The binder covers a mostly helical surface of an HPt domain-containing protein from Arthrobacter, where phenylalanines, methionines and valines lie among charged and polar side chains. It is a 93-residue minibinder that meets this surface with its third and fourth helices and the loop between them. All structures and binding effects described here are inferred by computation, not observed in experiments.

Target sequence: MPIHPTPPPPGQHQAGAPPQGDAVRVPDAPGKAAPLLDLDVLRDMERDFPDTFVVERFARDFSETLEGKIDRLETWLQDGDPIAAQDAVLSVTTSAAMVGAMRLKHAALATQRFLAAGDLGAARRSVALLRGCATDTVRELLETYLGRH

Starting binder sequence: MSVLAIILAYVKKVRKEMKKKRKNGGDDDDSREGDREFIEAVKEGIDKAYNEAKDPEVKSLLKELKRFLLRNSFFAEFFFAVLEKVLIRFLRR

Folding the sequences together gives this model.
Amino acid sequence: MPIHPTPPPPGQHQAGAPPQGDAVRVPDAPGKAAPLLDLDVLRDMERDFPDTFVVERFARDFSETLEGKIDRLETWLQDGDPIAAQDAVLSVTTSAAMVGAMRLKHAALATQRFLAAGDLGAARRSVALLRGCATDTVRELLETYLGRH
Amino acid sequence: MSVLAIILAYVKKVRKEMKKKRKNGGDDDDSREGDREFIEAVKEGIDKAYNEAKDPEVKSLLKELKRFLLRNSFFAEFFFAVLEKVLIRFLRR
Repeated sequence: MPIHPTPPPPGQHQAGAPPQGDAVRVPDAPGKAAPLLDLDVLRDMERDFPDTFVVERFARDFSETLEGKIDRLETWLQDGDPIAAQDAVLSVTTSAAMVGAMRLKHAALATQRFLAAGDLGAARRSVALLRGCATDTVRELLETYLGRH
Repeated sequence: MSVLAIILAYVKKVRKEMKKKRKNGGDDDDSREGDREFIEAVKEGIDKAYNEAKDPEVKSLLKELKRFLLRNSFFAEFFFAVLEKVLIRFLRR
């Protein structure tokens, strides 16, 4: 069975007068002070299991699926569906917390706050920050936790 | 009864049933069928907990755990260990 990428919904239209005439600077995220990865999260998980392979699998699954989570968030932001976007960014926040990706967690929380305030423009602009942080987080995970096990 | 308790009860019940089938003369075909039954029971328990949960963060956690378990269903015994430990950690604080 062939798998098709889901095309963007055909309802994507921003009428030509968005209220974004002003330059809006994305505030510095508090996540810049947080580490990319808090290894104690995964290490504490290892103490609860007799075989570290389970925790390594959990971390590897996160690294393999994170880009897709951000892609879905971006799609819903482009579609202008704040409810679906909120669900998608909560998935990023939850997944990051589960592996100790603290910088990504805080960046995703900032996007959640933009969505809760109804600021879809700021939420859309925050996706670039999320992708950069996600790339750095996956690299850190592969070079530290997964590289040593 | 909390969401965690519902999921743990379902998973423990199915784990006992899988142990009975293995002791009573399971072979490779029976083992694969038992693994499918286990995964369906875990999915059902998570879905039930998801429908009962009101906190969006709990719902998101349940969705992420379900997706992880389904992608990694090949390790049925490790599903129980991951589910129990991760849920306790995140739901306790």

What happens with Phe68Glu/Val86Ile? The binder's Phe68 rests against the target's Arg57, Phe58 and Asp61, while its Val86 only grazes target Met45 and Met98. This design is expected to be a much weaker binder than the starting one, and no reliable placement is found for it. A carboxylate beside a phenyl ring and an aspartate is a plausible cause, though Val86Ile may contribute.

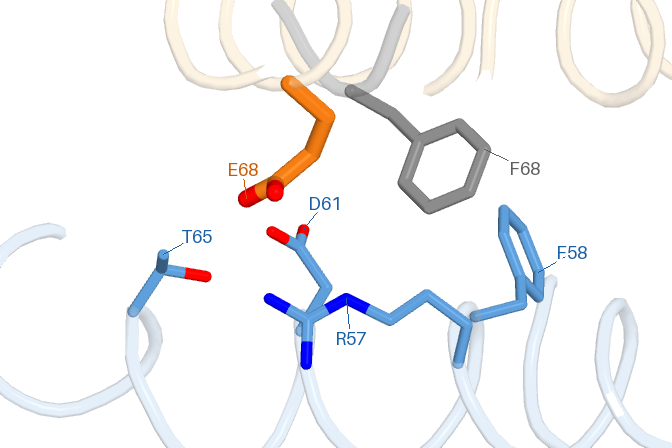
Phe68Glu laid onto the earlier pose near target Arg57, Phe58, Asp61 and Thr65, with the old side chain gray, the new one orange and target residues blue. These views use one predicted model apiece and draw its polar contacts as dashes; a bond that most other predictions lack is treated as absent in the text.

How does Glu64Ile/Arg71His fare? The binder's Glu64 forms a salt bridge with target Lys69, hydrogen bonds to Ser91 and Ser95, and lies against Thr94. Its Arg71 pairs with target Asp61 and touches Thr65, with Lys69 nearby. The design ranks far worse, and its position on the target is uncertain. Isoleucine cannot make those polar bonds, and histidine is short and mostly neutral, so both salt bridges are probably lost.

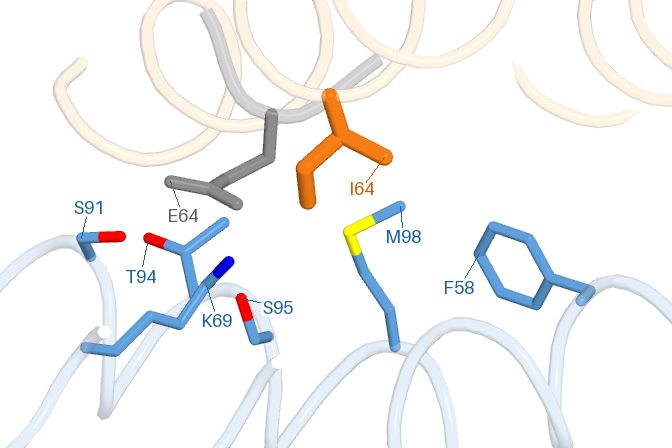
Glu64Ile laid onto the earlier pose, near target Lys69, Ser91, Thr94 and Ser95.

What about Arg71Trp/Asn72Ala? Next to the binder's Arg71, which pairs with target Asp61, Asn72 hydrogen bonds to target Arg57. The result ranks far worse than the start, with no dependable model of the complex. Tryptophan has no charge and alanine has no side-chain hydrogen bonding, so either loss could be responsible.

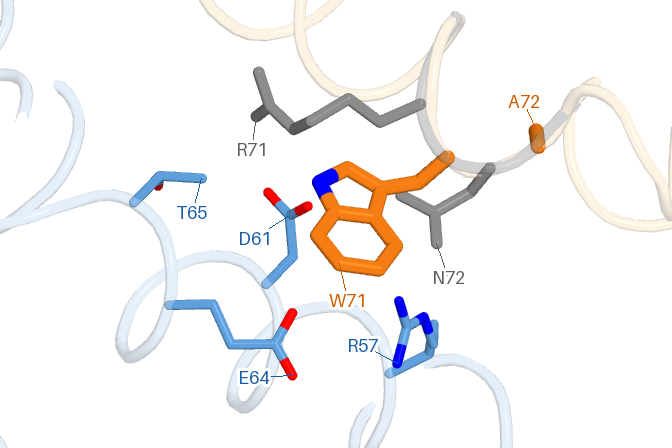
Arg71Trp/Asn72Ala laid onto the earlier pose, near target Arg57, Asp61, Glu64 and Thr65.

What does Glu64Ser/Arg71His do? It replaces the binder residues that pair with target Lys69 and Asp61. A much weaker binder is expected, again without a clear placement. Serine is polar but lacks glutamate's reach and charge. Since Arg71His accompanies both this substitution and Glu64Ile, the effect of position 64 alone remains unknown.

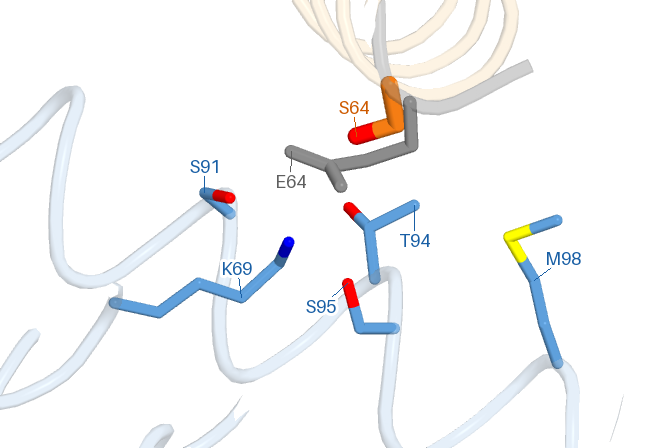
Glu64Ser laid onto the earlier pose, near target Lys69, Ser91, Thr94 and Ser95.

How does Phe75Trp/Phe90Tyr compare? The binder's Phe75 touches target Phe53, and its Phe90 sits on target Ala97 and Met98. The design ranks about the same, so the starting sequence stays. Trp75 still meets Phe53, while Tyr90 only brushes Thr94 and Ala97. Both positions remain aromatic, which may explain the tolerance, although opposing effects could be cancelling.

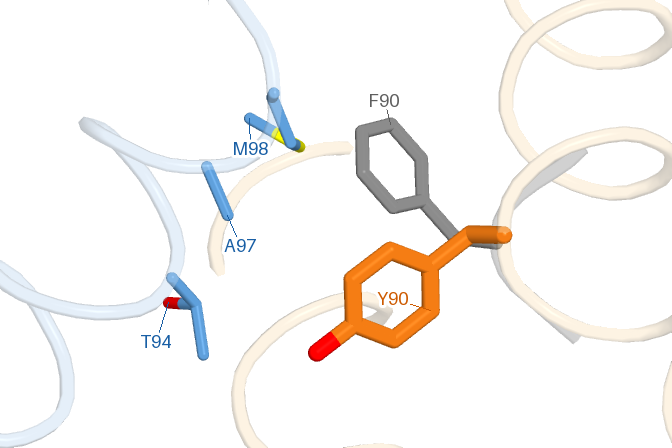
Phe90Tyr beside target Thr94, Ala97 and Met98.

What follows from Lys85Glu alone? The binder's Lys85 lies against target Asp48 and Phe49. This design is expected to be a weaker binder. Glu85 makes no lasting contact, and the binder shifts, separating its Leu65 from target Met98 and its Phe90 from Ala97. Repulsion between the new carboxylate and Asp48 is a likely reason.

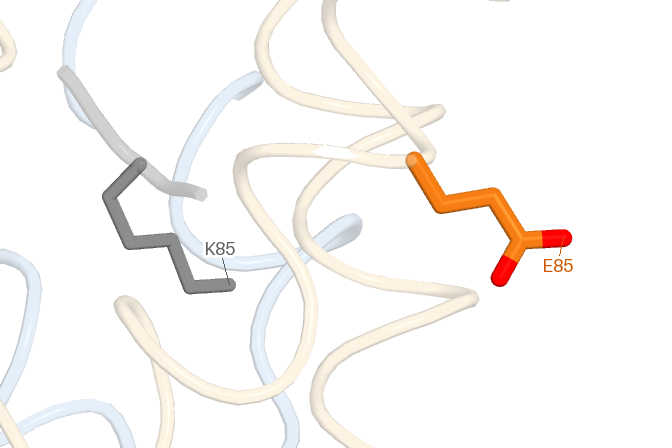
Lys85Glu with the old binder laid onto the new pose, where no target residue is close enough to draw.

And Arg71Leu/Lys85Glu? This replaces both the binder's arginine at target Asp61 and its lysine at target Asp48. The pair ranks far worse than the start and cannot be placed with confidence. Lys85Glu alone costs less, so the extra loss points to Arg71Leu, probably because leucine cannot form the salt bridge.

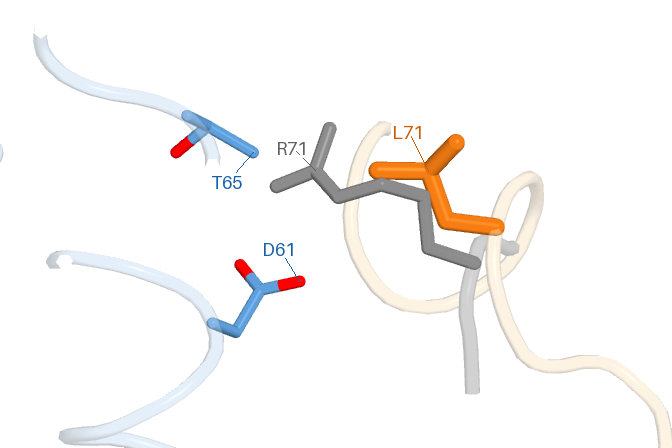
Arg71Leu laid onto the earlier pose, near target Asp61 and Thr65.

What is the effect of Ala76Gly? The binder's Ala76, in the loop between the contacting helices, has no regular contact with the target. The design ranks better and becomes the best design so far. Gly76 makes no contact either, but binder Arg71 adds a salt bridge to the target's Glu64, fits against Asp61 and is no longer close to Lys69. Binder Val86 gains target Phe49, while Ala81 loses it and Phe90 loses Ala97. Glycine's backbone freedom may let the helices settle differently.

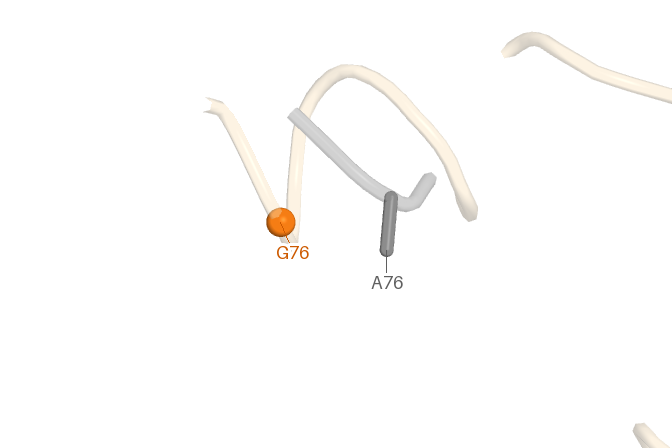
Ala76Gly, with no target residue close enough to draw.

With Gly76 in place, how does Glu64His/Phe68Tyr do? The binder's Glu64 bonds to target Lys69 and Ser91, and its Phe68 covers target Arg57, Phe58 and Asp61. The design is expected to be a far weaker binder than the best design so far, and its placement is unresolved. Histidine gives up the negative charge and tyrosine adds a hydroxyl where room may be scarce; either could matter.

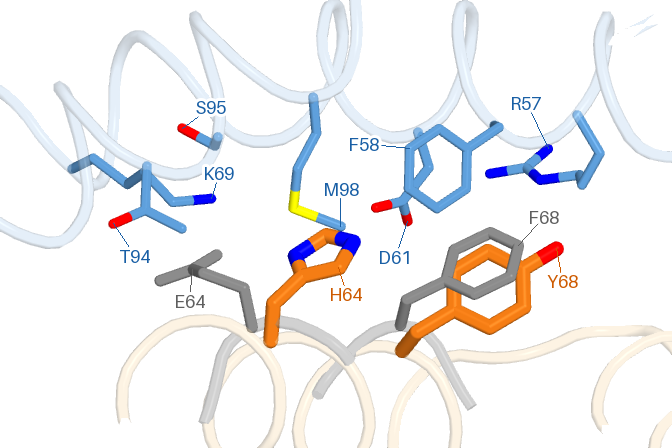
Glu64His/Phe68Tyr laid onto the earlier pose, near target Arg57, Phe58, Asp61 and Lys69.

Where does Phe75Tyr/Val82Thr land? The binder's Phe75 now has no consistent target contact, and its Val82 sits against target Phe49 and Val54. It ranks worse. Tyr75 reaches Phe53 and Arg57, and Thr82 keeps valine's partners, but binder Arg71 loses its bridge to target Glu64, and Ser60 and Phe68 lose some packing. A hydroxyl may suit the nonpolar patch at position 82 poorly, though Tyr75 could also be the cause.

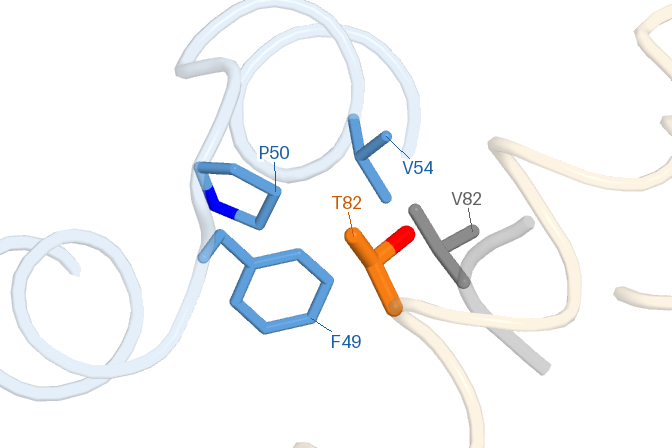
Val82Thr beside target Phe49, Pro50 and Val54.

What does Leu61Tyr change? The binder's Leu61 lies on target Thr94 and Met98. The ranking is essentially unchanged, and leucine is kept. Tyr61 touches the same residues, while nearby contacts trade off: binder Phe74, for example, takes over from Phe68 at target Arg57. The site seems to accommodate a ring without rewarding it.

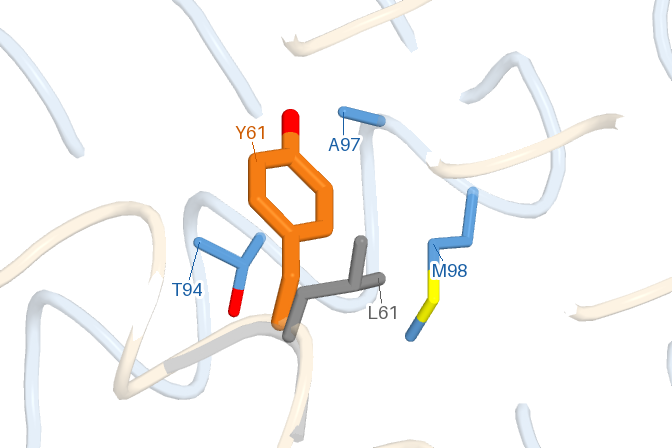
Leu61Tyr beside target Thr94, Ala97 and Met98.

How does Phe90Trp turn out? In the best design so far, the binder's Phe90 nestles against target Met45 and Met98. The expectation is a weaker binder. Trp90 touches Ala97 and Met98 but not Met45, suggesting that the double ring fits this spot less well than a single one.

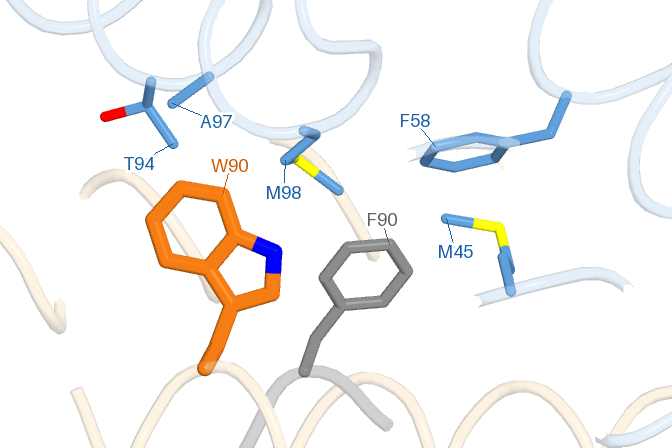
Phe90Trp near target Met45, Phe58, Thr94, Ala97 and Met98.

What comes of Ile39Leu/Phe78Glu? The binder's Ile39, in the second helix, is off the interface, while its Phe78 leans on target Val54. The design ranks better, and both substitutions are carried forward. Neither new residue holds a steady contact with the target, so the contacts do not explain the gain. The ring at position 78 is apparently dispensable here.

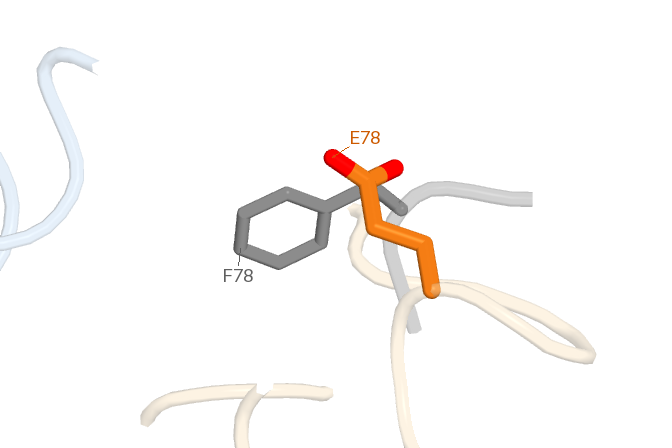
Phe78Glu with the old binder laid onto the new pose, where no target residue is close enough to draw.

What about adding Ser31Val/Ala53Thr? Neither the binder's Ser31, in the second helix, nor its Ala53, in a loop, engages the target. This design is expected to be a stronger binder and becomes the best design so far. The new residues also stay off the interface. Elsewhere, binder Glu64, Phe75 and Glu78 gain contact with target Met98, Phe53 and Val54, respectively, while Arg89's bridge to target Asp48 is among the losses. An indirect effect through the binder's fold is possible, but neither substitution can be singled out.

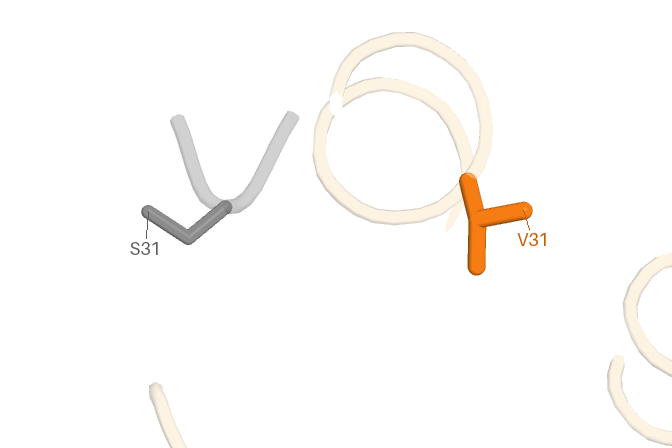
Ser31Val with the old binder laid onto the new pose, where no target residue is close enough to draw.

How does Arg71Gly/Arg89Leu compare? The binder's Arg71 bridges to target Asp61 and Glu64, and its Arg89 touches target Val41 and hydrogen bonds to the backbone of Ala97. The design ranks far worse, with no trustworthy bound arrangement. Neither replacement can make those polar bonds. The result matches the other designs lacking Arg71, although Arg89Leu may add to the loss.

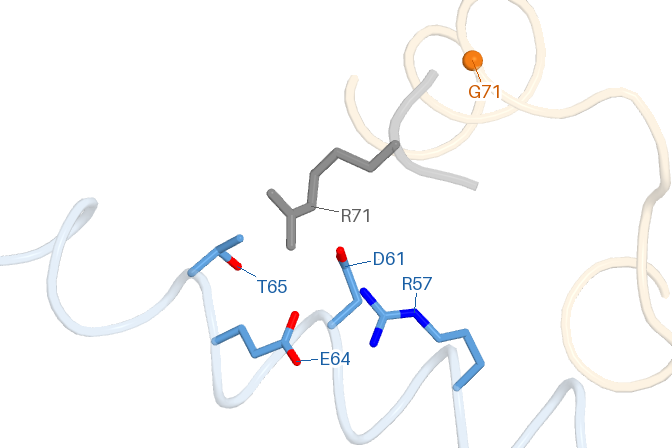
Arg71Gly laid onto the earlier pose, near target Arg57, Asp61, Glu64 and Thr65.

What happens with Asn72Gln/Ala81Gly? The binder's Asn72 hydrogen bonds to target Arg57, and its Ala81 touches target Phe49. A stronger binder is expected, and both substitutions are kept. Gln72 preserves the hydrogen bond and also lies along Arg57. Gly81 hardly meets Phe49, but binder Glu78 and Lys85 now do, and Arg89 bonds to the backbone of target Met98, while Phe75 leaves Phe53. The longer amide, the room freed beside Phe49, or both may help.

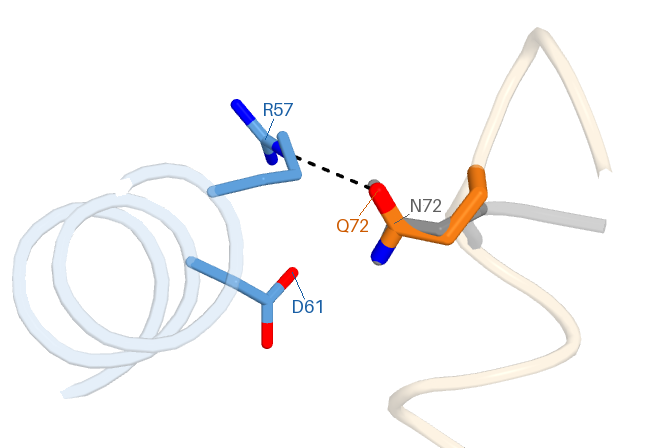
Asn72Gln beside target Arg57 and Asp61.

How does Asp28Pro/Val82Ile fare? The binder's Asp28 is in a loop off the interface, and its Val82 fits against target Val54 and Phe58. The design ranks far worse than the best design so far. Pro28 makes no steady contact, while Ile82 touches Phe49, Val54, Val55 and Phe58, so broader contact is no guarantee of improvement. Isoleucine may crowd the site, or proline may strain the binder's loop.

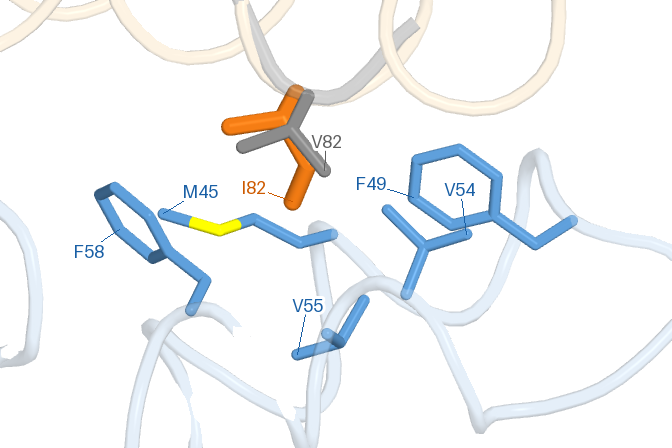
Val82Ile near target Met45, Phe49, Val54, Val55 and Phe58.

The best design overall carries Ser31Val/Ile39Leu/Ala53Thr/Asn72Gln/Ala76Gly/Phe78Glu/Ala81Gly. It ranks far better than the start, and its interface is predicted with confidence.

Final binder sequence: MSVLAIILAYVKKVRKEMKKKRKNGGDDDDVREGDREFLEAVKEGIDKAYNETKDPEVKSLLKELKRFLLRQSFFGEEFFGVLEKVLIRFLRR

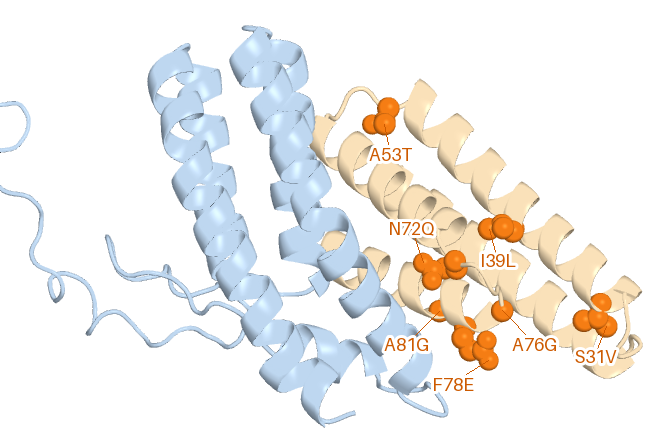
The whole final complex, with the target pale blue, the binder pale orange and side chains that differ from the start shown as orange spheres.

The predictions favor a binder that covers the target's nonpolar patches and matches the charges around them. On the binder, that means arginine at 71 for target Asp61 and Glu64, and lysine at 85 beside target Asp48. Glutamate at 64 suits target Lys69 and Ser91, glutamine at 72 suits Arg57, and arginine at 89 reaches the backbone of Ala97 and Met98, though none of these is varied alone. Ser60 adds hydrogen bonds to target Thr94 and the Leu90 backbone.

For nonpolar contact, the favored binder has Phe68, Val82 and Val86 on target Phe58, Phe79 and Val82 on Val54, and Leu61 and Phe90 on Met98. Tyrosine is tolerated at 61. Glycine is favored at 76, apparently by an indirect effect, and the other retained substitutions are supported only in pairs.

The predictions argue against removing the binder's Arg71, placing an acid at 85 or enlarging 90 to tryptophan. Replacing Glu64, Phe68 or Val82 also looks risky, since every design that does so ranks worse, although each carries a second substitution.